Computed effects of sequence changes in a minibinder against a bacterial short-chain dehydrogenase

The target is a short-chain dehydrogenase from Bacteria, shown here as a sequence that may be one domain of the protein.

Target sequence: MLIKNLAAEFGKFNIRTNAIAPGLIRTDFAKALWENPEILKASTATCPMKRIGEPDEIAGAAVFLASEAGSFVNGHTLVIDGGSIV

Starting binder, 93 residues: QNYRYLFLLFTFNGKNVSEEFKKEVFKTALKRVSEYNKKQGFPEGHEKAVGFLAGIMLKYIKKLKEKYKDDKEVMKVLSDLEKNAKLLLELAQ

All structures and binding effects below are computed from models, not measured, and should be read as predictions.

The first mutant carries L53M, set against the starting design as incumbent. With L53M, the binder is predicted to grip the target about the same. Position 53 lies in the binder's second helix. Neither version is placed on the target reliably enough for contacts to be read, so the model shows only that exchanging one flexible, nonpolar side chain for another makes no visible difference. The incumbent stays.

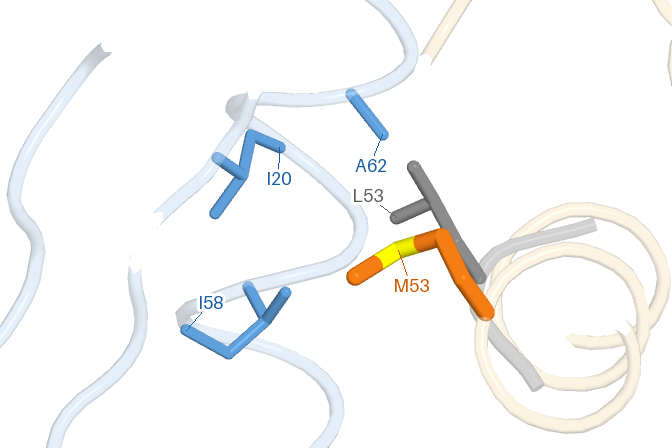
Close-up of L53M, with the old side chain in gray, the new one in orange and the target's I20, I58 and A62 in blue. These views use one predicted model apiece and draw its polar contacts as dashes; only those that persist from model to model count as bonds in the text.

The next mutant changes a loop glycine of the same incumbent, G14N. Carrying G14N, the binder is predicted to attach to the target with equal firmness. The incumbent offers no dependable contacts at this position. In the mutant, the N14 side chain hydrogen-bonds to the backbone of the target's F13 and rests against the target's N14. A polar side chain can plausibly serve this polar stretch of the target, but the added contacts bring no predicted gain, and the incumbent is kept.

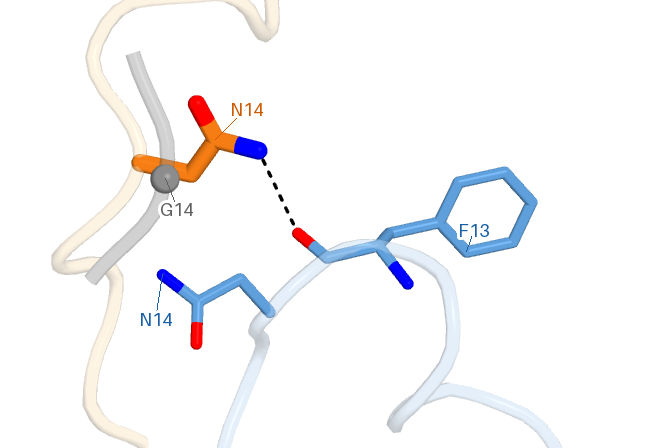
Close-up of G14N beside the target's F13 and N14.

K63Q removes a positive charge from the binder's second helix. Introducing K63Q is predicted to leave binding to the target intact. No trustworthy placement exists before or after the change, so the result cannot say whether the lysine's charge matters once the binder is docked. The starting design remains the incumbent.

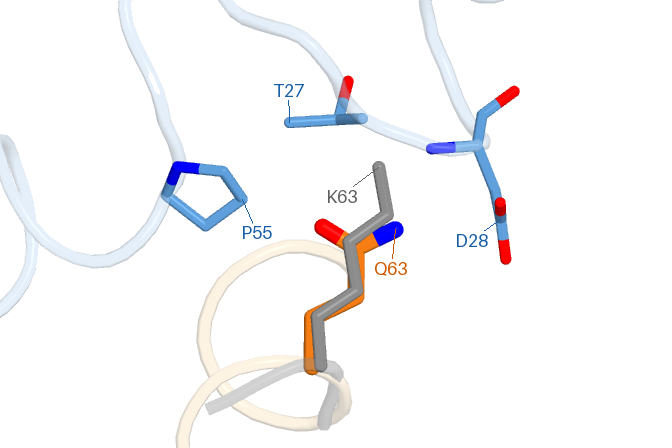
Close-up of K63Q near the target's T27, D28 and P55, with the old binder laid onto the new pose.

The following mutant combines four changes: L8Y and L9T in the first strand, F21V in the first helix and F52D in the second. With L8Y, L9T, F21V and F52D, the binder is predicted to grip the target about the same. These changes remove much nonpolar surface and add a negative charge, which could harm a well-formed interface. Here neither version has a dependable pose, so the contacts explain nothing and no single change can be judged. The incumbent is unchanged.

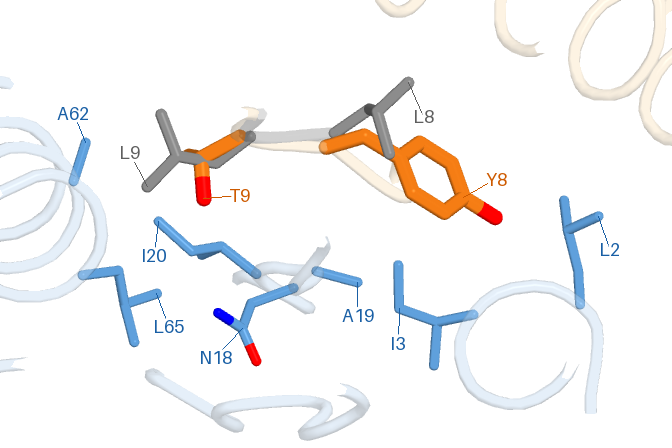
Close-up of L9T and L8Y, with the target's L2, I3, N18, A19, I20, A62 and L65.

R32A trims a long, charged side chain in the binder's first helix to a methyl group. Carrying R32A, the binder is predicted to attach to the target with equal firmness. The incumbent's arginine has no readable contacts, while A32 only grazes the target's L2. So small a side chain has little to offer, and the incumbent holds its place.

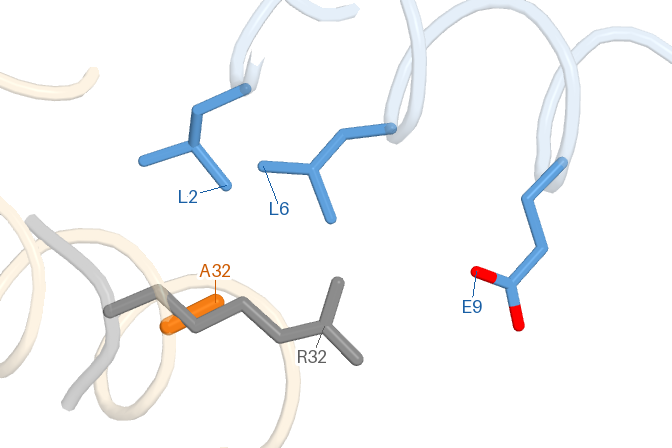
Close-up of R32A near the target's L2, L6 and E9.

M57Q swaps a nonpolar side chain in the second helix for a polar one of similar length. Introducing M57Q is predicted to leave binding to the target intact. Q57 lies against the target's A62, where the incumbent shows nothing reliable. An alanine gives glutamine's amide no side-chain hydrogen-bonding partner, which may be why the new contact earns no advantage. The starting design is still the incumbent.

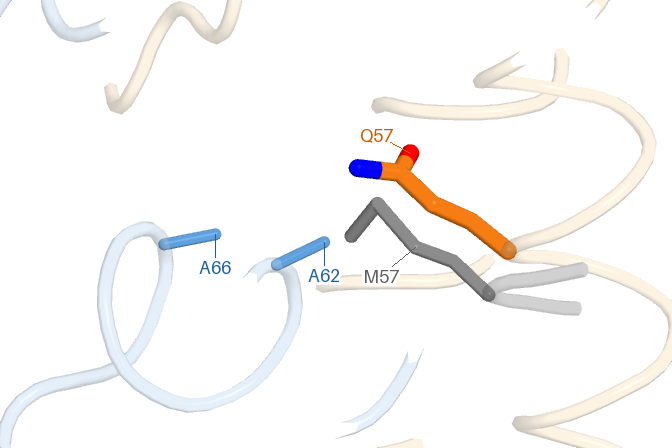
Close-up of M57Q facing the target's A62 and A66.

Y3Q replaces an aromatic residue in the loop near the start of the binder. With Y3Q, the binder is predicted to grip the target better. Q3 itself makes no lasting contact with the target, yet the mutant as a whole now has a readable placement, which the incumbent lacks. The contacts at position 3 do not explain the improvement. This mutant becomes the incumbent, and later changes are built on it.

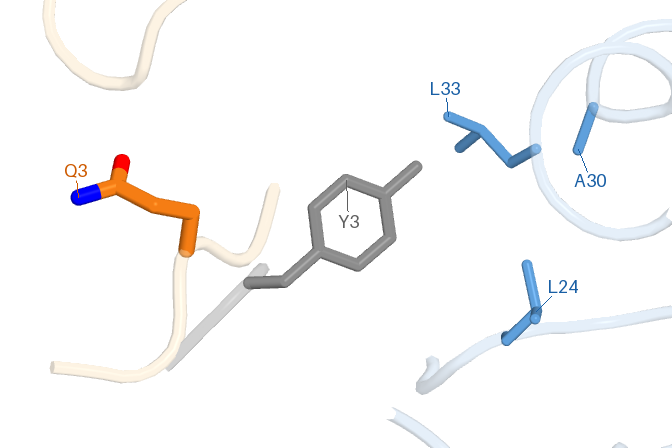
Close-up of Y3Q, with the target's L24, A30 and L33.

Four changes follow together: N2M, L6R and G14A in loops, and L53R in the second helix. Carrying N2M, L6R, G14A and L53R, the binder is predicted to attach to the target less firmly. In the incumbent, L6 lies against the target's I3, A19 and A21, and L53 against its A62; N2 has no steady contact and G14 only brushes the target's N14. The mutant loses its dependable placement. Two positive charges facing nonpolar residues are a plausible cause, though the four changes are not separated. The Y3Q design stays as incumbent.

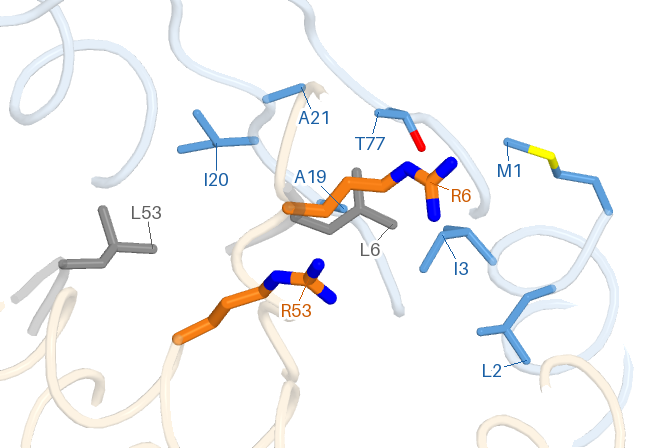
Close-up of L6R and L53R, with the target's M1, L2, I3, A19, I20, A21 and T77.

N13D and M57H come next, one in a loop and one in the second helix. Introducing N13D and M57H is predicted to lower binding to the target. The incumbent's N13 shares a backbone hydrogen bond with the target's N14 and also hydrogen-bonds to the target's R16, while M57 rests on the target's A62. No reliable contacts survive in the mutant. An aspartate could in principle pair with R16, so charge alone does not account for the loss, and the pair cannot be untangled. The incumbent is retained.

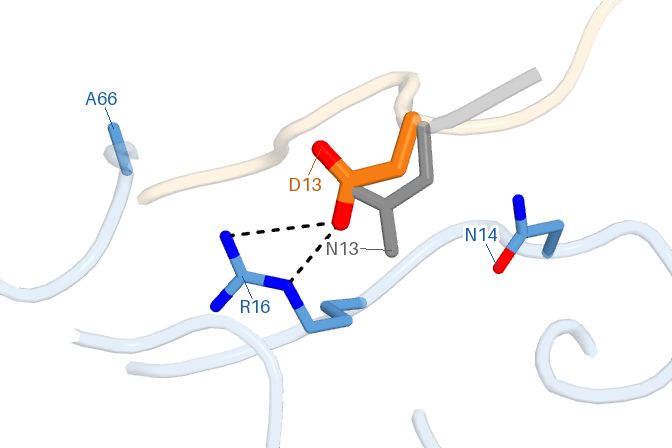
Close-up of N13D near the target's N14, R16 and A66.

The next mutant joins F7L and T11V in the first strand with F21K in the first helix and G51F in the second. With F7L, T11V, F21K and G51F, the binder is predicted to grip the target better. F7 gives up a backbone hydrogen bond with the target's I20 and contacts with its P22 and F29; L7 instead meets I3 and A21. T11 also loses a backbone hydrogen bond, to R16, leaving V11 with only light contacts. K21 still lies along the target's F13, and F51 touches nothing steadily. Elsewhere, Y5 gains P22 and G14 gains a backbone hydrogen bond with N14. These exchanges do not clearly explain the gain, and none of the four can claim it. All four are carried forward in the new incumbent.

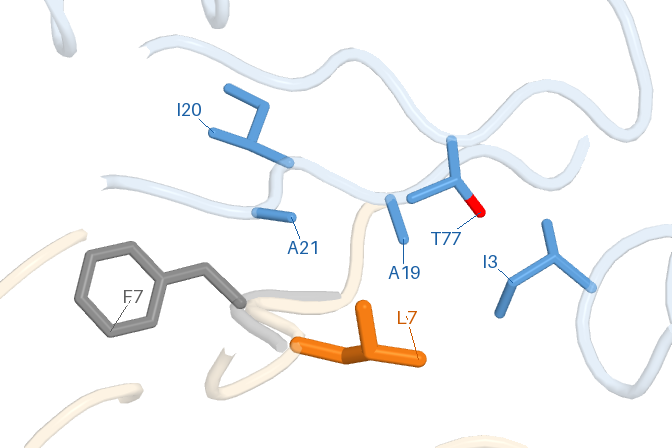
Close-up of F7L beside the target's I3, A19, I20, A21 and T77, with the old binder laid onto the new pose.

L9H places a polar ring in the first strand. Carrying L9H, the binder is predicted to attach to the target with equal firmness. L9 only skims the target's L6, T17 and N18. H9 forms a backbone hydrogen bond with N18, its side chain hydrogen-bonds to the backbone of A62, and it lies against A62, L65 and A66. The cost of setting a polar ring among nonpolar residues may offset these additions. The incumbent stays.

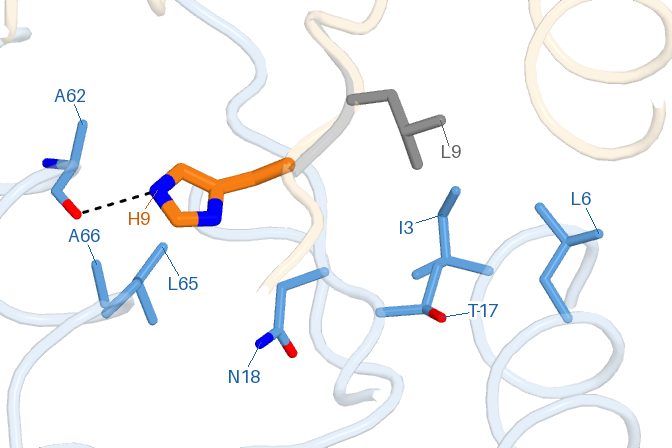
Close-up of L9H among the target's I3, L6, T17, N18, A62, L65 and A66.

L6T revisits the binder's loop position 6 with a smaller, more polar side chain. Introducing L6T is predicted to lower binding to the target. L6 lightly touches the target's I20, A21 and P22; T6 lightly touches I3, A19 and I20, and the contact between the binder's Y5 and P22 disappears. Threonine offers less nonpolar surface to this greasy patch, a likely contributor to the loss. The incumbent is kept.

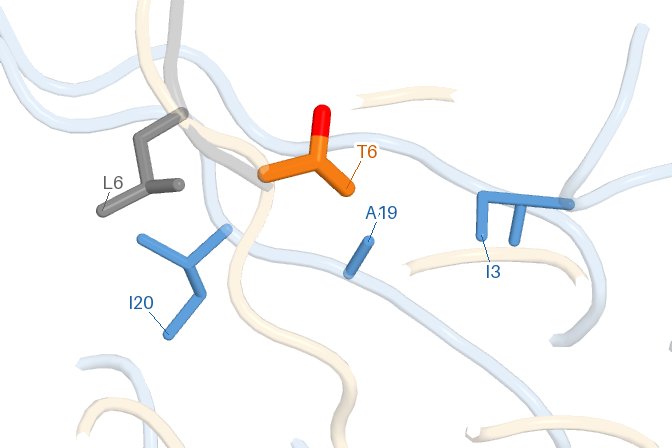
Close-up of L6T near the target's I3, A19 and I20.

V33A shortens a side chain in the binder's first helix. With V33A, the binder is predicted to grip the target worse. V33 lightly reaches the target's L2, I3 and L6, whereas A33 reaches only L2. The smaller side chain probably covers too little of this nonpolar surface. Contacts made by the binder's Y5, G14 and I56 are lost as well, and the incumbent remains.

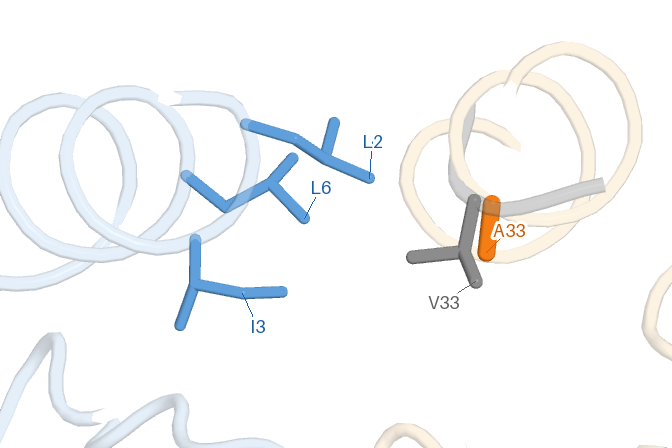
Close-up of V33A facing the target's L2, I3 and L6.

Another mutant combines Q3Y, L6Y, L7F and F42N, restoring the starting residues at positions 3 and 7. Carrying Q3Y, L6Y, L7F and F42N, the binder is predicted to attach to the target less firmly. Y3 loses a faint contact with the target's V86, and Y6 rests on A21. F7 regains the backbone hydrogen bond with I20 and lies against I20 and P22, while position 42 has no steady contact either way. The local contacts do not explain the decline, and no one change can be blamed. The incumbent is unchanged.

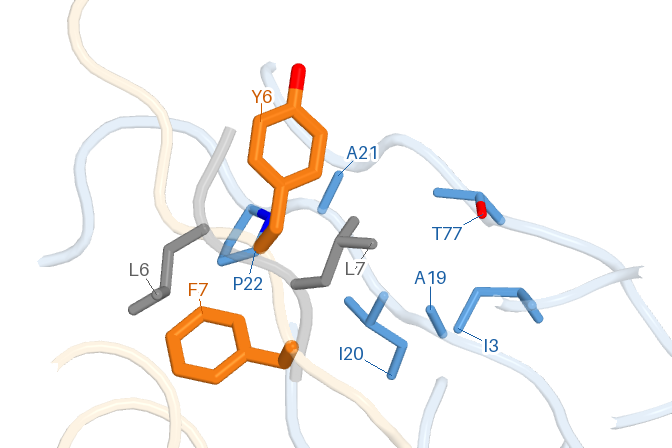
Close-up of L7F and L6Y, with the target's I3, A19, I20, A21, P22 and T77.

F10L in the first strand is paired with V33I in the first helix. Introducing F10L and V33I is predicted to raise binding to the target by a large margin. F10 has a backbone hydrogen bond with the target's N18 and lies against A19, I20 and A62; L10 keeps none of these and meets T17 instead. I33, in contrast, rests firmly on L2 and L6, where V33 made only light contact. The extra nonpolar bulk at position 33 is a reasonable partial explanation, but the two changes are not tested apart. Both pass into the new incumbent.

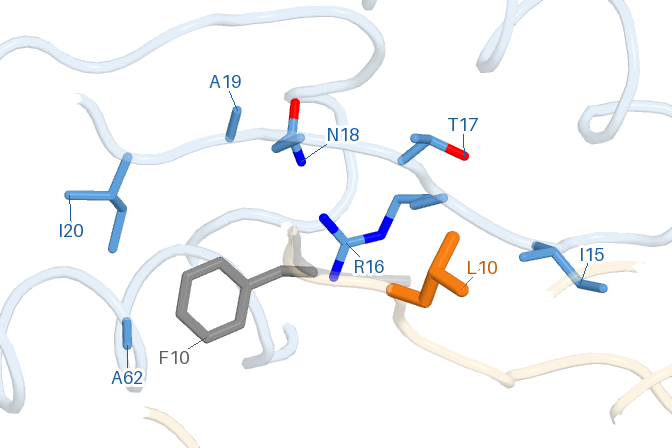
Close-up of F10L with the target's I15, R16, T17, N18, A19, I20 and A62.

F52Q exchanges an aromatic side chain in the second helix for a polar one. With F52Q, the binder is predicted to grip the target worse. F52 lies against the target's T27. Q52 contacts D28 and F29 and hydrogen-bonds to the backbone of F29, but the binder's I56 lets go of I58. The new hydrogen bond seemingly fails to repay the lost aromatic surface. The incumbent stays in place.

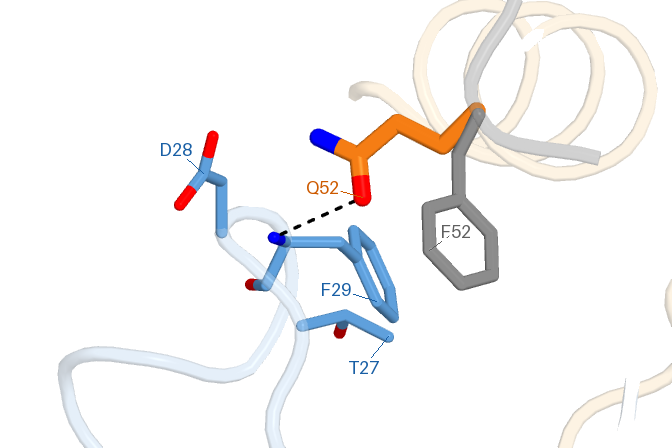
Close-up of F52Q near the target's T27, D28 and F29.

L81A trims a side chain in the binder's third helix. Carrying L81A, the binder is predicted to attach to the target more firmly. L81 rests on the target's A66 and S67, while A81 meets V63. The binder's I61 also gains V63 and V77 gains S67, though N13 loses its backbone hydrogen bond with N14. The smaller side chain may make room for these neighboring contacts. This mutant replaces the incumbent.

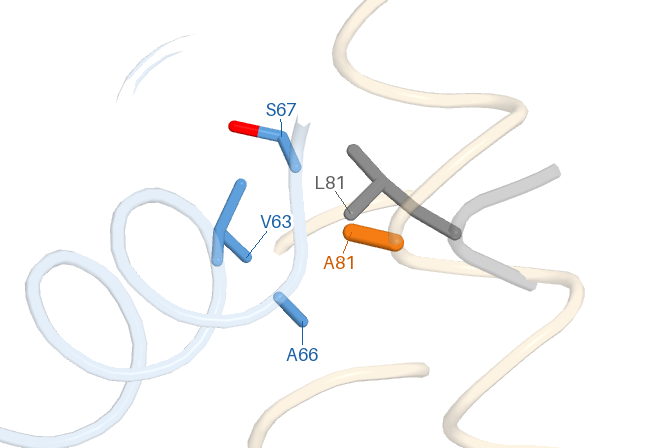
Close-up of L81A beside the target's V63, A66 and S67.

The L81A mutant is the overall best, predicted to bind far better than the starting design, with a confidently modelled interface. It carries Y3Q, F7L, F10L, T11V, F21K, V33I, G51F and L81A.

Best binder sequence: QNQRYLLLLLVFNGKNVSEEKKKEVFKTALKRISEYNKKQGFPEGHEKAVFFLAGIMLKYIKKLKEKYKDDKEVMKVLSDAEKNAKLLLELAQ

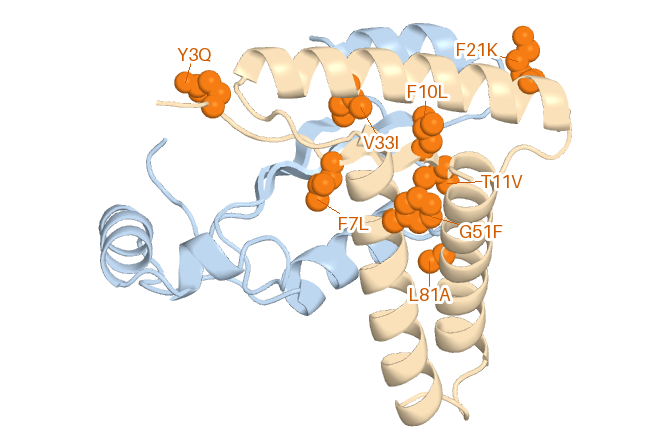
The whole complex, with the target in pale blue, the binder in pale orange and the side chains that differ from the start as orange spheres.

Taken together, the predictions favor a binder that covers this target's nonpolar patches with well-sized nonpolar side chains. Binder position 6 favors leucine against the target's I3 and A21: threonine alone is worse, and arginine and tyrosine appear only in losing combinations. Position 33 needs more than a methyl group against L2; alanine is worse than valine, and isoleucine belongs to the strongest gain, shared with F10L. Position 52 favors phenylalanine near T27 and F29 over glutamine, even though glutamine finds a hydrogen bond. Bigger is not always better, however, since alanine outperforms leucine at position 81, beside V63.

The first strand also pairs with the target through backbone hydrogen bonds: L7 with I20, L9 with N18 and V11 with R16. Leucine at 7 and 10 and valine at 11 are compatible with strong predicted binding, but their separate effects remain unknown. At position 9, histidine merely matches leucine.

Charge appears useful at the edges, where the best model pairs R4 with the target's D81, R32 with E9 and K63 with D56. R32A and K63Q caused no predicted loss, but both were tried before the incumbent had a dependable pose, so the value of those pairs is untested. The safest course is to keep them, avoid placing charge against the nonpolar patches, and avoid trimming side chains at positions 6 and 33. Glutamine is favored over tyrosine at position 3, for reasons the contacts do not reveal.